# An antibody Fv against a Bacillaceae rRNA methyltransferase

An aspartate on a helix near the C-terminus of this Bacillaceae rRNA methyltransferase lies at the heart of the site, where both chains of the starting Fv meet it.

Target sequence: MPYESKIRPHNADRVTKNTTISRDLLNQIKEIANHMQVPFNQLLAEGIDYVLDTYKKPKEFKAPVRPKDRIQMGTTFSHVQYELLKDRARRLHTHTNTLIEIGMEFIIDKYRNV

Starting design: VH: QVQLQESGPGLVKPSETLSLTCTVSGFSLKGDTIHWVRQAPGKGLEWLGVISFRGNPHYNTPFTSRLTISVDTSKNQFSLKLSSVTAADTAVYYCARSLQGALGHWGQGTLVTVSS VL: EIVLTQSPDFQSVTPKEKVTITCRASQSVKSFLHWYQQKPDQSPKLLIKHANQLLSGIPSRFSGSGSGTDFTLTINSLEAEDAATYYCQQSNNDPYTFGQGTKLEIK

A model of the two together, with the target as the first chain:
Amino acid sequence: MPYESKIRPHNADRVTKNTTISRDLLNQIKEIANHMQVPFNQLLAEGIDYVLDTYKKPKEFKAPVRPKDRIQMGTTFSHVQYELLKDRARRLHTHTNTLIEIGMEFIIDKYRNV
Amino acid sequence: QVQLQESGPGLVKPSETLSLTCTVSGFSLKGDTIHWVRQAPGKGLEWLGVISFRGNPHYNTPFTSRLTISVDTSKNQFSLKLSSVTAADTAVYYCARSLQGALGHWGQGTLVTVSS
Amino acid sequence: EIVLTQSPDFQSVTPKEKVTITCRASQSVKSFLHWYQQKPDQSPKLLIKHANQLLSGIPSRFSGSGSGTDFTLTINSLEAEDAATYYCQQSNNDPYTFGQGTKLEIK
Repeated sequence: MPYESKIRPHNADRVTKNTTISRDLLNQIKEIANHMQVPFNQLLAEGIDYVLDTYKKPKEFKAPVRPKDRIQMGTTFSHVQYELLKDRARRLHTHTNTLIEIGMEFIIDKYRNV
Repeated sequence: QVQLQESGPGLVKPSETLSLTCTVSGFSLKGDTIHWVRQAPGKGLEWLGVISFRGNPHYNTPFTSRLTISVDTSKNQFSLKLSSVTAADTAVYYCARSLQGALGHWGQGTLVTVSS
Repeated sequence: EIVLTQSPDFQSVTPKEKVTITCRASQSVKSFLHWYQQKPDQSPKLLIKHANQLLSGIPSRFSGSGSGTDFTLTINSLEAEDAATYYCQQSNNDPYTFGQGTKLEIK
């Protein structure tokens, strides 16, 4: 299944961040990225867009139980997107890596080939 | 083979909570998601929400305040609770497994009637 | 929310004729559009995923086409068993949404 996403002009600043993420979610997203032949961080960006569009106010959000199988993930983000994500995590009283993981689950459901 | 089966009471009184389970078998729950869809008699399909095996639910906006979707991994069961029901919640309730965004496997459905 | 509008709502059809059902999305859903058949008192059955991918075990008289906002389900030679209600569904955006349905009856 071909991957389709919105392409932005090159002007976007990028930042590199390290965070902790469920090993299982990370492995599944990496498998999808490899199968689709797209960059891993492109799928992450789509997942973050989903979260920003979906969870806007505290009453709309229930934080999931945090996974215990956490590992370090270093990757790049759009500076603007990452700042929006940080602001949203503060507004929802949760962590940025929790929101990233919620986005990963959406991407897995959307693209999973099993 | 993949199997899903909904169960729960057929009759619920107004203002009470509708409570259903979906028992699944025949597939790995790793990375899988279960969707809940309902269909009022003679009407179309309405998506209620989704949950992964890891327990992260997402709800259709009109249901956010009344709907709880959860999973019990020890029993391979997914649960739906809809509070403060009215006659408008009378429907057949389905659980379904996602296949790349398409709902490829459906339970048989269970009719819930909201009536005094 | 993406609204899916099917056309027609209802069609009475003679066997062996070609049937075309359309689904129009209020904004692009790319190729993430799926088709279901539902017979009375049964669960929906997935026929076609991602616009044009026919599921195993579905008769080849069924086909799908389209992308973006305009999609078509075609039954090339209608059989009596095809009398059912047909739904489109999109998975490009949350919430997932369904078309209002198209009921096919046999004359």

That aspartate is target D109, hydrogen-bonded to VH T33, VH S98 and VL Y96. Binder residues are marked VH or VL, and numbering is sequential along each chain. All structures and binding effects here are computed, not measured. Each step mutates the template, meaning the best design so far, and is compared with it.

## CDR-H2 and the loops around target K110

Problem: What comes of N to R at VH position 56, with N to Y at VL position 92?

Solution: The variant ranks far worse. In the template, VH N56 rests against target P64, I102 and E105, while VL N92 hydrogen-bonds to target K110. The larger replacements may not fit, but no reliable pose emerges to show this.

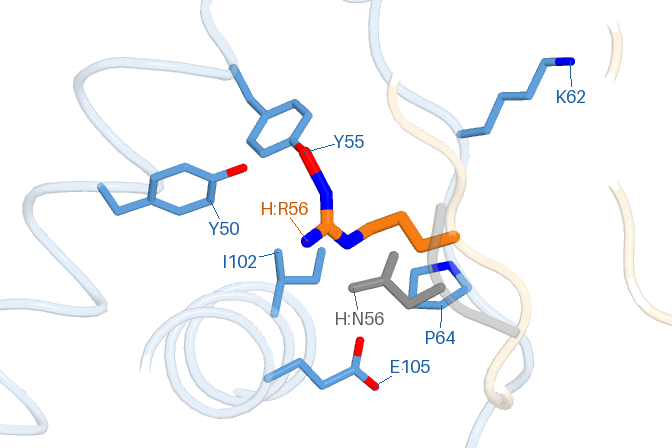
N to R at VH position 56, old side chain in gray and new in orange, with target residues including P64, I102 and E105 in blue. Only one of the repeated predictions is pictured each time, with dashes for its possible hydrogen bonds; the text follows the consensus of the predictions, so the two can differ.

Problem: How does H to Y at VH position 58 fare alongside K to L at VL position 30?

Solution: Predicted affinity is much lower. The mutations replace VH H58, which touches target T54 and hydrogen-bonds to Y55, and remove a positive charge near target K110. The new binding mode is uncertain, and neither mutation can be singled out.

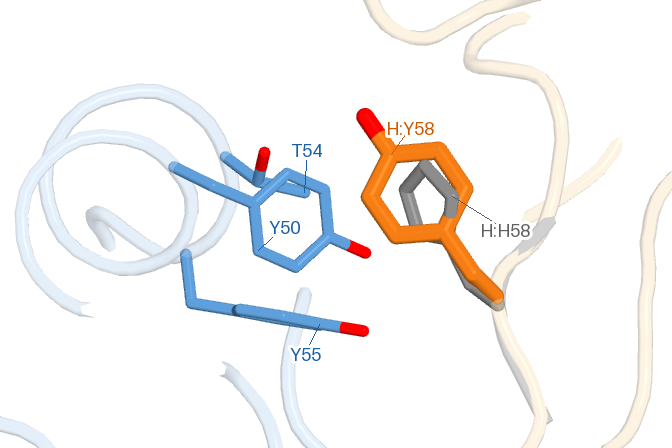
H to Y at VH position 58, overlaid on the template's pose, with target Y50, T54 and Y55.

Problem: What about R to P at VH position 54, plus H to I at VL position 50?

Solution: This is expected to be a far weaker binder. VH R54 forms salt bridges with target D24 and D69 and a hydrogen bond with S22, whereas VL H50 has no lasting contact. Proline lacks that polar reach and constrains the loop, a plausible cause, though the variant cannot be placed reliably.

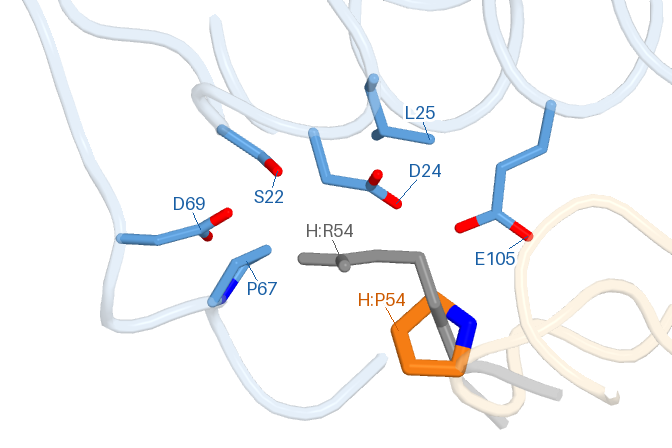
R to P at VH position 54, overlaid on the template's pose, with target S22, D24 and D69.

Problem: What follows from Q to Y at VH position 100 and N to W at VL position 92?

Solution: The pair ranks much worse. VH Q100 hydrogen-bonds to the backbone of target R112, and VL N92 to target K110. Bulky rings may disrupt these bonds, but the predicted complex is too uncertain to tell.

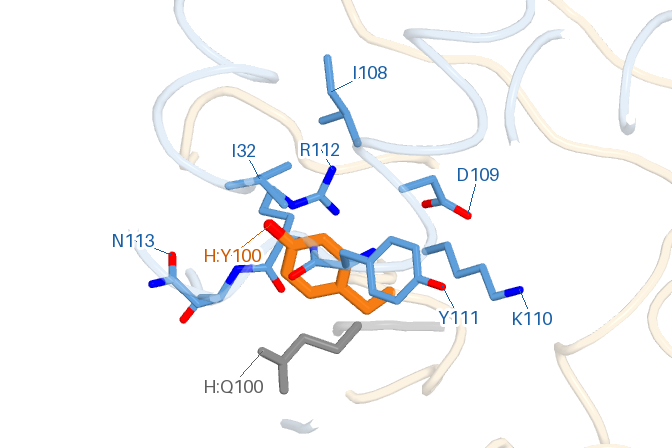
Q to Y at VH position 100, overlaid on the template's pose, with target R112 and N113.

Problem: What does F to Y at VL position 32 do alone?

Solution: Predicted affinity is lower, and the starting design remains the template. VL F32, in CDR-L1, lies against target K110 and Y111. An added hydroxyl may be hard to accommodate there, although no dependable pose supports the idea.

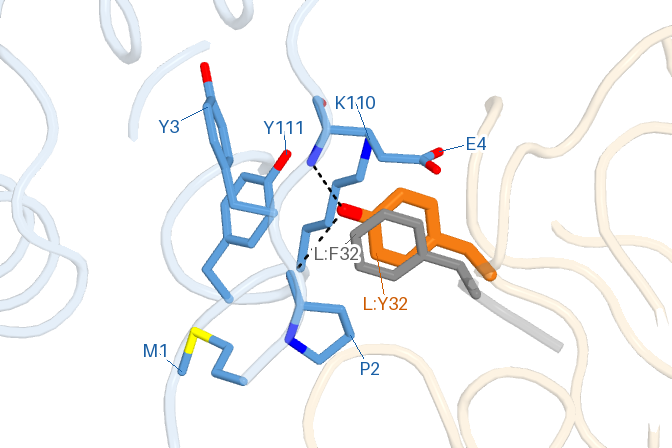
F to Y at VL position 32, with target K110 and Y111.

## CDR-L3 and the VH loops around target D109

Problem: How does the design respond to K to G at VL position 30 and D to R at VL position 94?

Solution: It ranks far better and becomes the template. VL D94 hydrogen-bonds to target Y50; the arginine instead lies along target Y50 and F106 and forms a salt bridge with D109. VL G30 removes the like charge beside target K110, and VH H58 gains a hydrogen bond to target E105. Better charge matching probably helps, though either mutation could be responsible.

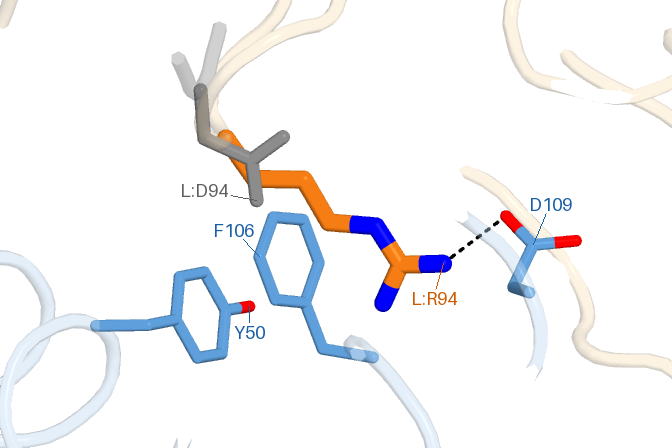
D to R at VL position 94, with target Y50, F106 and D109.

Problem: What happens with L to Y at VH position 99 and R to M at VL position 94?

Solution: A much weaker binder is expected. VL M94 still covers target Y50 and F106 but cannot form the salt bridge to D109. VH position 99 goes from no stable contact to grazing target N113, so the lost charge is the likelier cause.

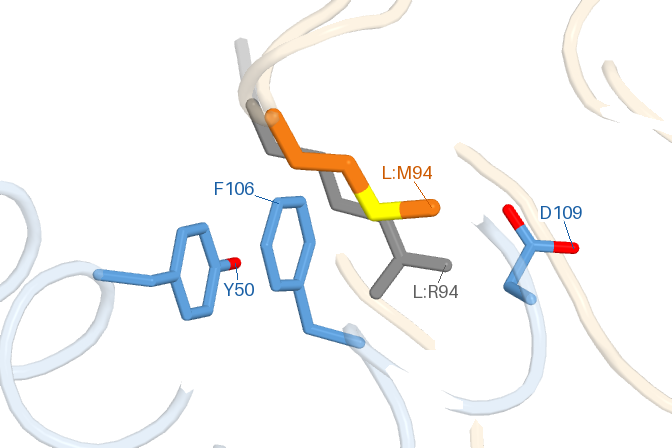
R to M at VL position 94, with target Y50, F106 and D109.

Problem: Where do T to S at VH position 33 and R to H at VH position 54 leave the design?

Solution: Its rank is about the same, so the template stays. VH S33, like the threonine in this template, only brushes target D109. VH H54 gives up salt bridges to target D24 and E105 but hydrogen-bonds to D24 and still touches L25, which may compensate.

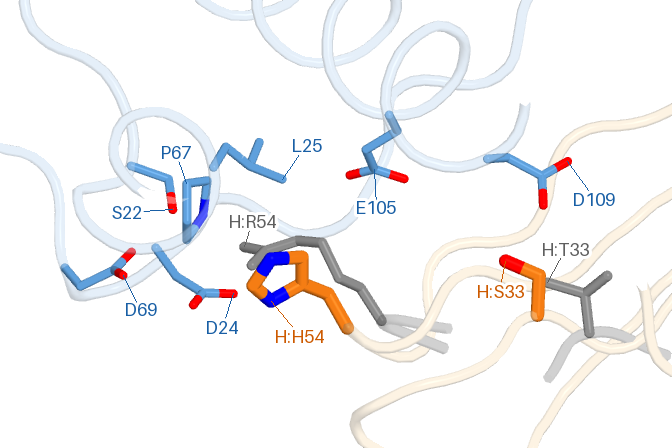
R to H at VH position 54 and T to S at VH position 33, with target D24, L25, E105 and D109.

Problem: What is the effect of K to S at VH position 30, with Q to N at VH position 100?

Solution: Predicted affinity is higher, and both mutations are carried forward. The shorter VH N100 packs less against target R112 but keeps the hydrogen bond to its backbone. VH S30 skims the same arginine, where the lysine has no stable contact. These contacts do not clearly explain the gain.

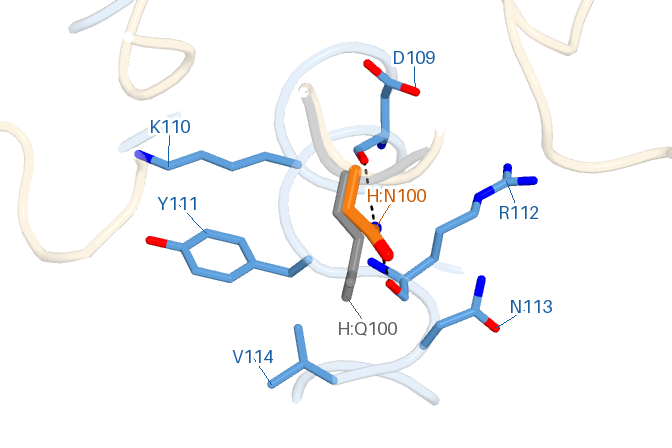
Q to N at VH position 100, with target R112 and N113.

Problem: How do L to S at VH position 99 and R to E at VL position 94 compare with the template?

Solution: Together they rank far worse. Neither residue at VH position 99 engages the target steadily. VL E94 hydrogen-bonds to target Y50 and still touches F106, but puts a negative charge beside D109. Repulsion in place of a salt bridge is the probable cost.

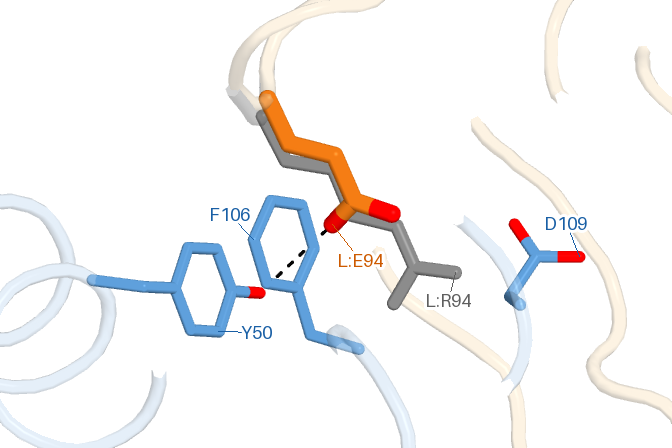
R to E at VL position 94, with target Y50, F106 and D109.

## CDR-H2 and the VL edge of the site

Problem: What does N to D at VH position 56 change?

Solution: Predicted affinity is far lower. Both side chains touch target P64, but only asparagine donates a hydrogen bond to target E105. As the two are similar in size, the loss likely reflects trading a donor for a negative charge near that glutamate.

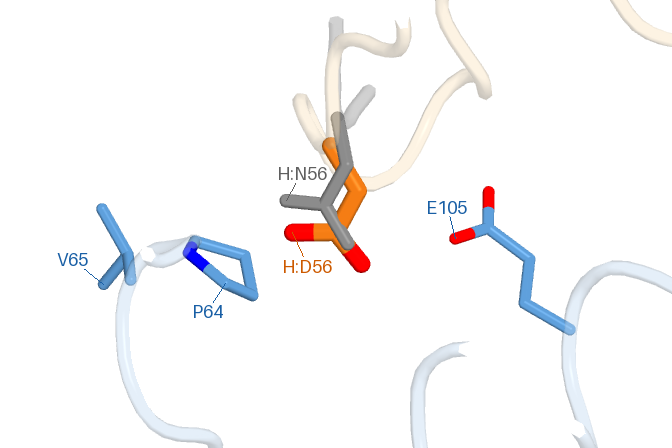
N to D at VH position 56, with target P64, V65 and E105.

Problem: What results from S to M at VH position 30 and R to F at VH position 54?

Solution: The variant is expected to bind much more weakly. The pose shifts, with VH M30 reaching target D24 and Q28, and VH F54 settling against target L25 and P64. Unlike arginine or histidine, phenylalanine offers target D24 no polar partner, which may outweigh the new contacts.

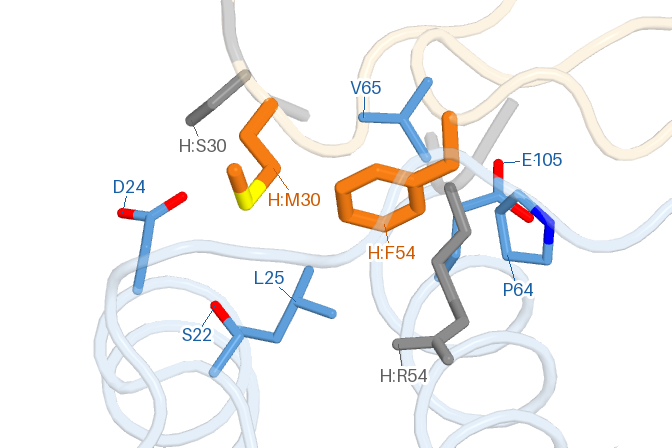
R to F at VH position 54 and S to M at VH position 30, with the template overlaid on the new pose beside target D24, L25 and P64.

Problem: How does F to W at VL position 32 combine with N to K at VL position 93?

Solution: The combination ranks far worse. VL W32 still meets target K110 and Y111, and VL K93 turns a glancing contact with target D53 into a salt bridge. These local contacts do not explain the drop, though VH F53 loses its packing against target E105 and R112.

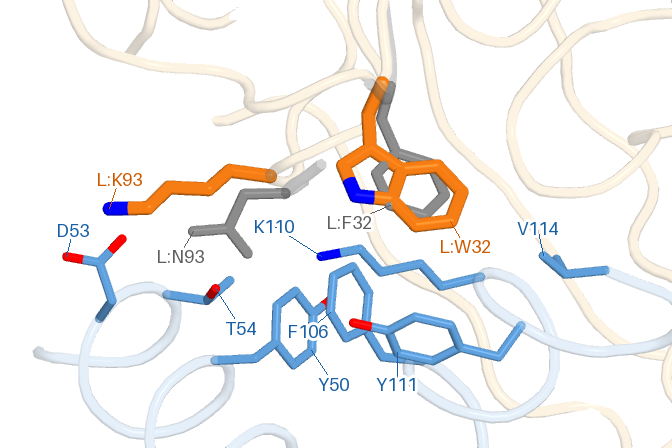
F to W at VL position 32 and N to K at VL position 93, with target D53, K110 and Y111.

Problem: What does F to Y at VH position 53 do alone?

Solution: It is expected to give a stronger binder and joins the template. The phenylalanine contacts target E105, I108 and R112; the tyrosine keeps I108, leans onto D24 and L25, and hydrogen-bonds to D24. Its hydroxyl appears to anchor the ring, while neighboring VH R54 regains a salt bridge to target D69.

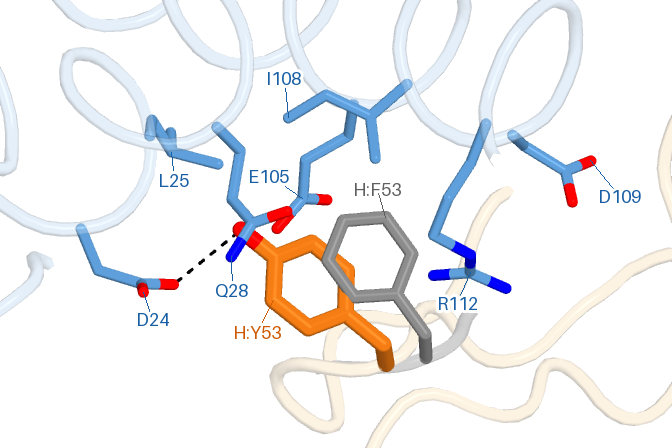
F to Y at VH position 53, with target D24, L25 and I108.

Problem: And S to Y at VH position 52?

Solution: Predicted affinity is much lower. The tyrosine touches target E105 without the serine's hydrogen bond, and VH Y53 loses its hold on target D24 and L25. A ring here probably crowds the loop.

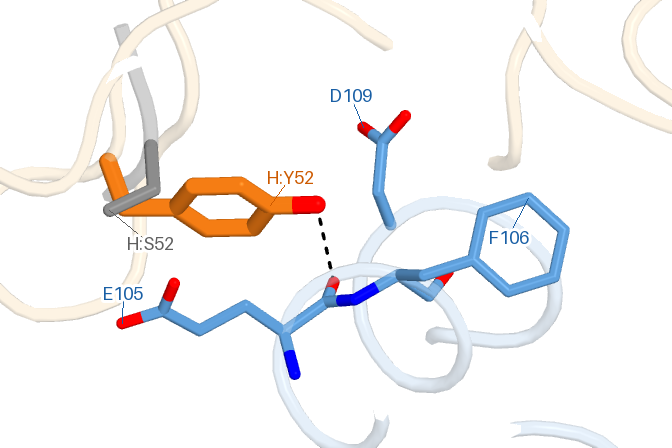
S to Y at VH position 52, with target E105, F106 and D109.

## The whole interface

The best design comes from step 14 and ranks far better than the start, with a confidently predicted interface. Its VH carries K to S at position 30, F to Y at 53 and Q to N at 100. Its VL carries K to G at position 30 and D to R at 94.

Final design: VH: QVQLQESGPGLVKPSETLSLTCTVSGFSLSGDTIHWVRQAPGKGLEWLGVISYRGNPHYNTPFTSRLTISVDTSKNQFSLKLSSVTAADTAVYYCARSLNGALGHWGQGTLVTVSS VL: EIVLTQSPDFQSVTPKEKVTITCRASQSVGSFLHWYQQKPDQSPKLLIKHANQLLSGIPSRFSGSGSGTDFTLTINSLEAEDAATYYCQQSNNRPYTFGQGTKLEIK

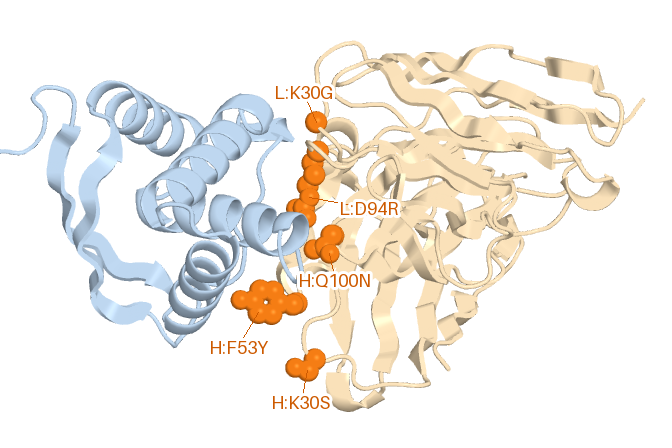
The final complex, target in pale blue and binder in pale orange, with side chains that differ from the start as orange spheres.

The predictions favor a binder that supplies partners for the target's acidic residues. At target D109, that means arginine at VL position 94, supported by hydrogen bonds from VH T33 and VL Y96. Target E105 suits compact donors such as VH S52, N56 and H58. Target D24 suits tyrosine at VH position 53 and arginine or histidine at 54. Around target K110 to R112, the favored design keeps VL F32 and small amides at VL position 92 and VH position 100.

Single mutations argue against aspartate at VH position 56 and tyrosine at VH position 52 or VL position 32. Less certainly, since the mutations come in pairs, the predictions disfavor an acidic or neutral residue at VL position 94, a nonpolar one at VH position 54, and bulky replacements for the interface amides.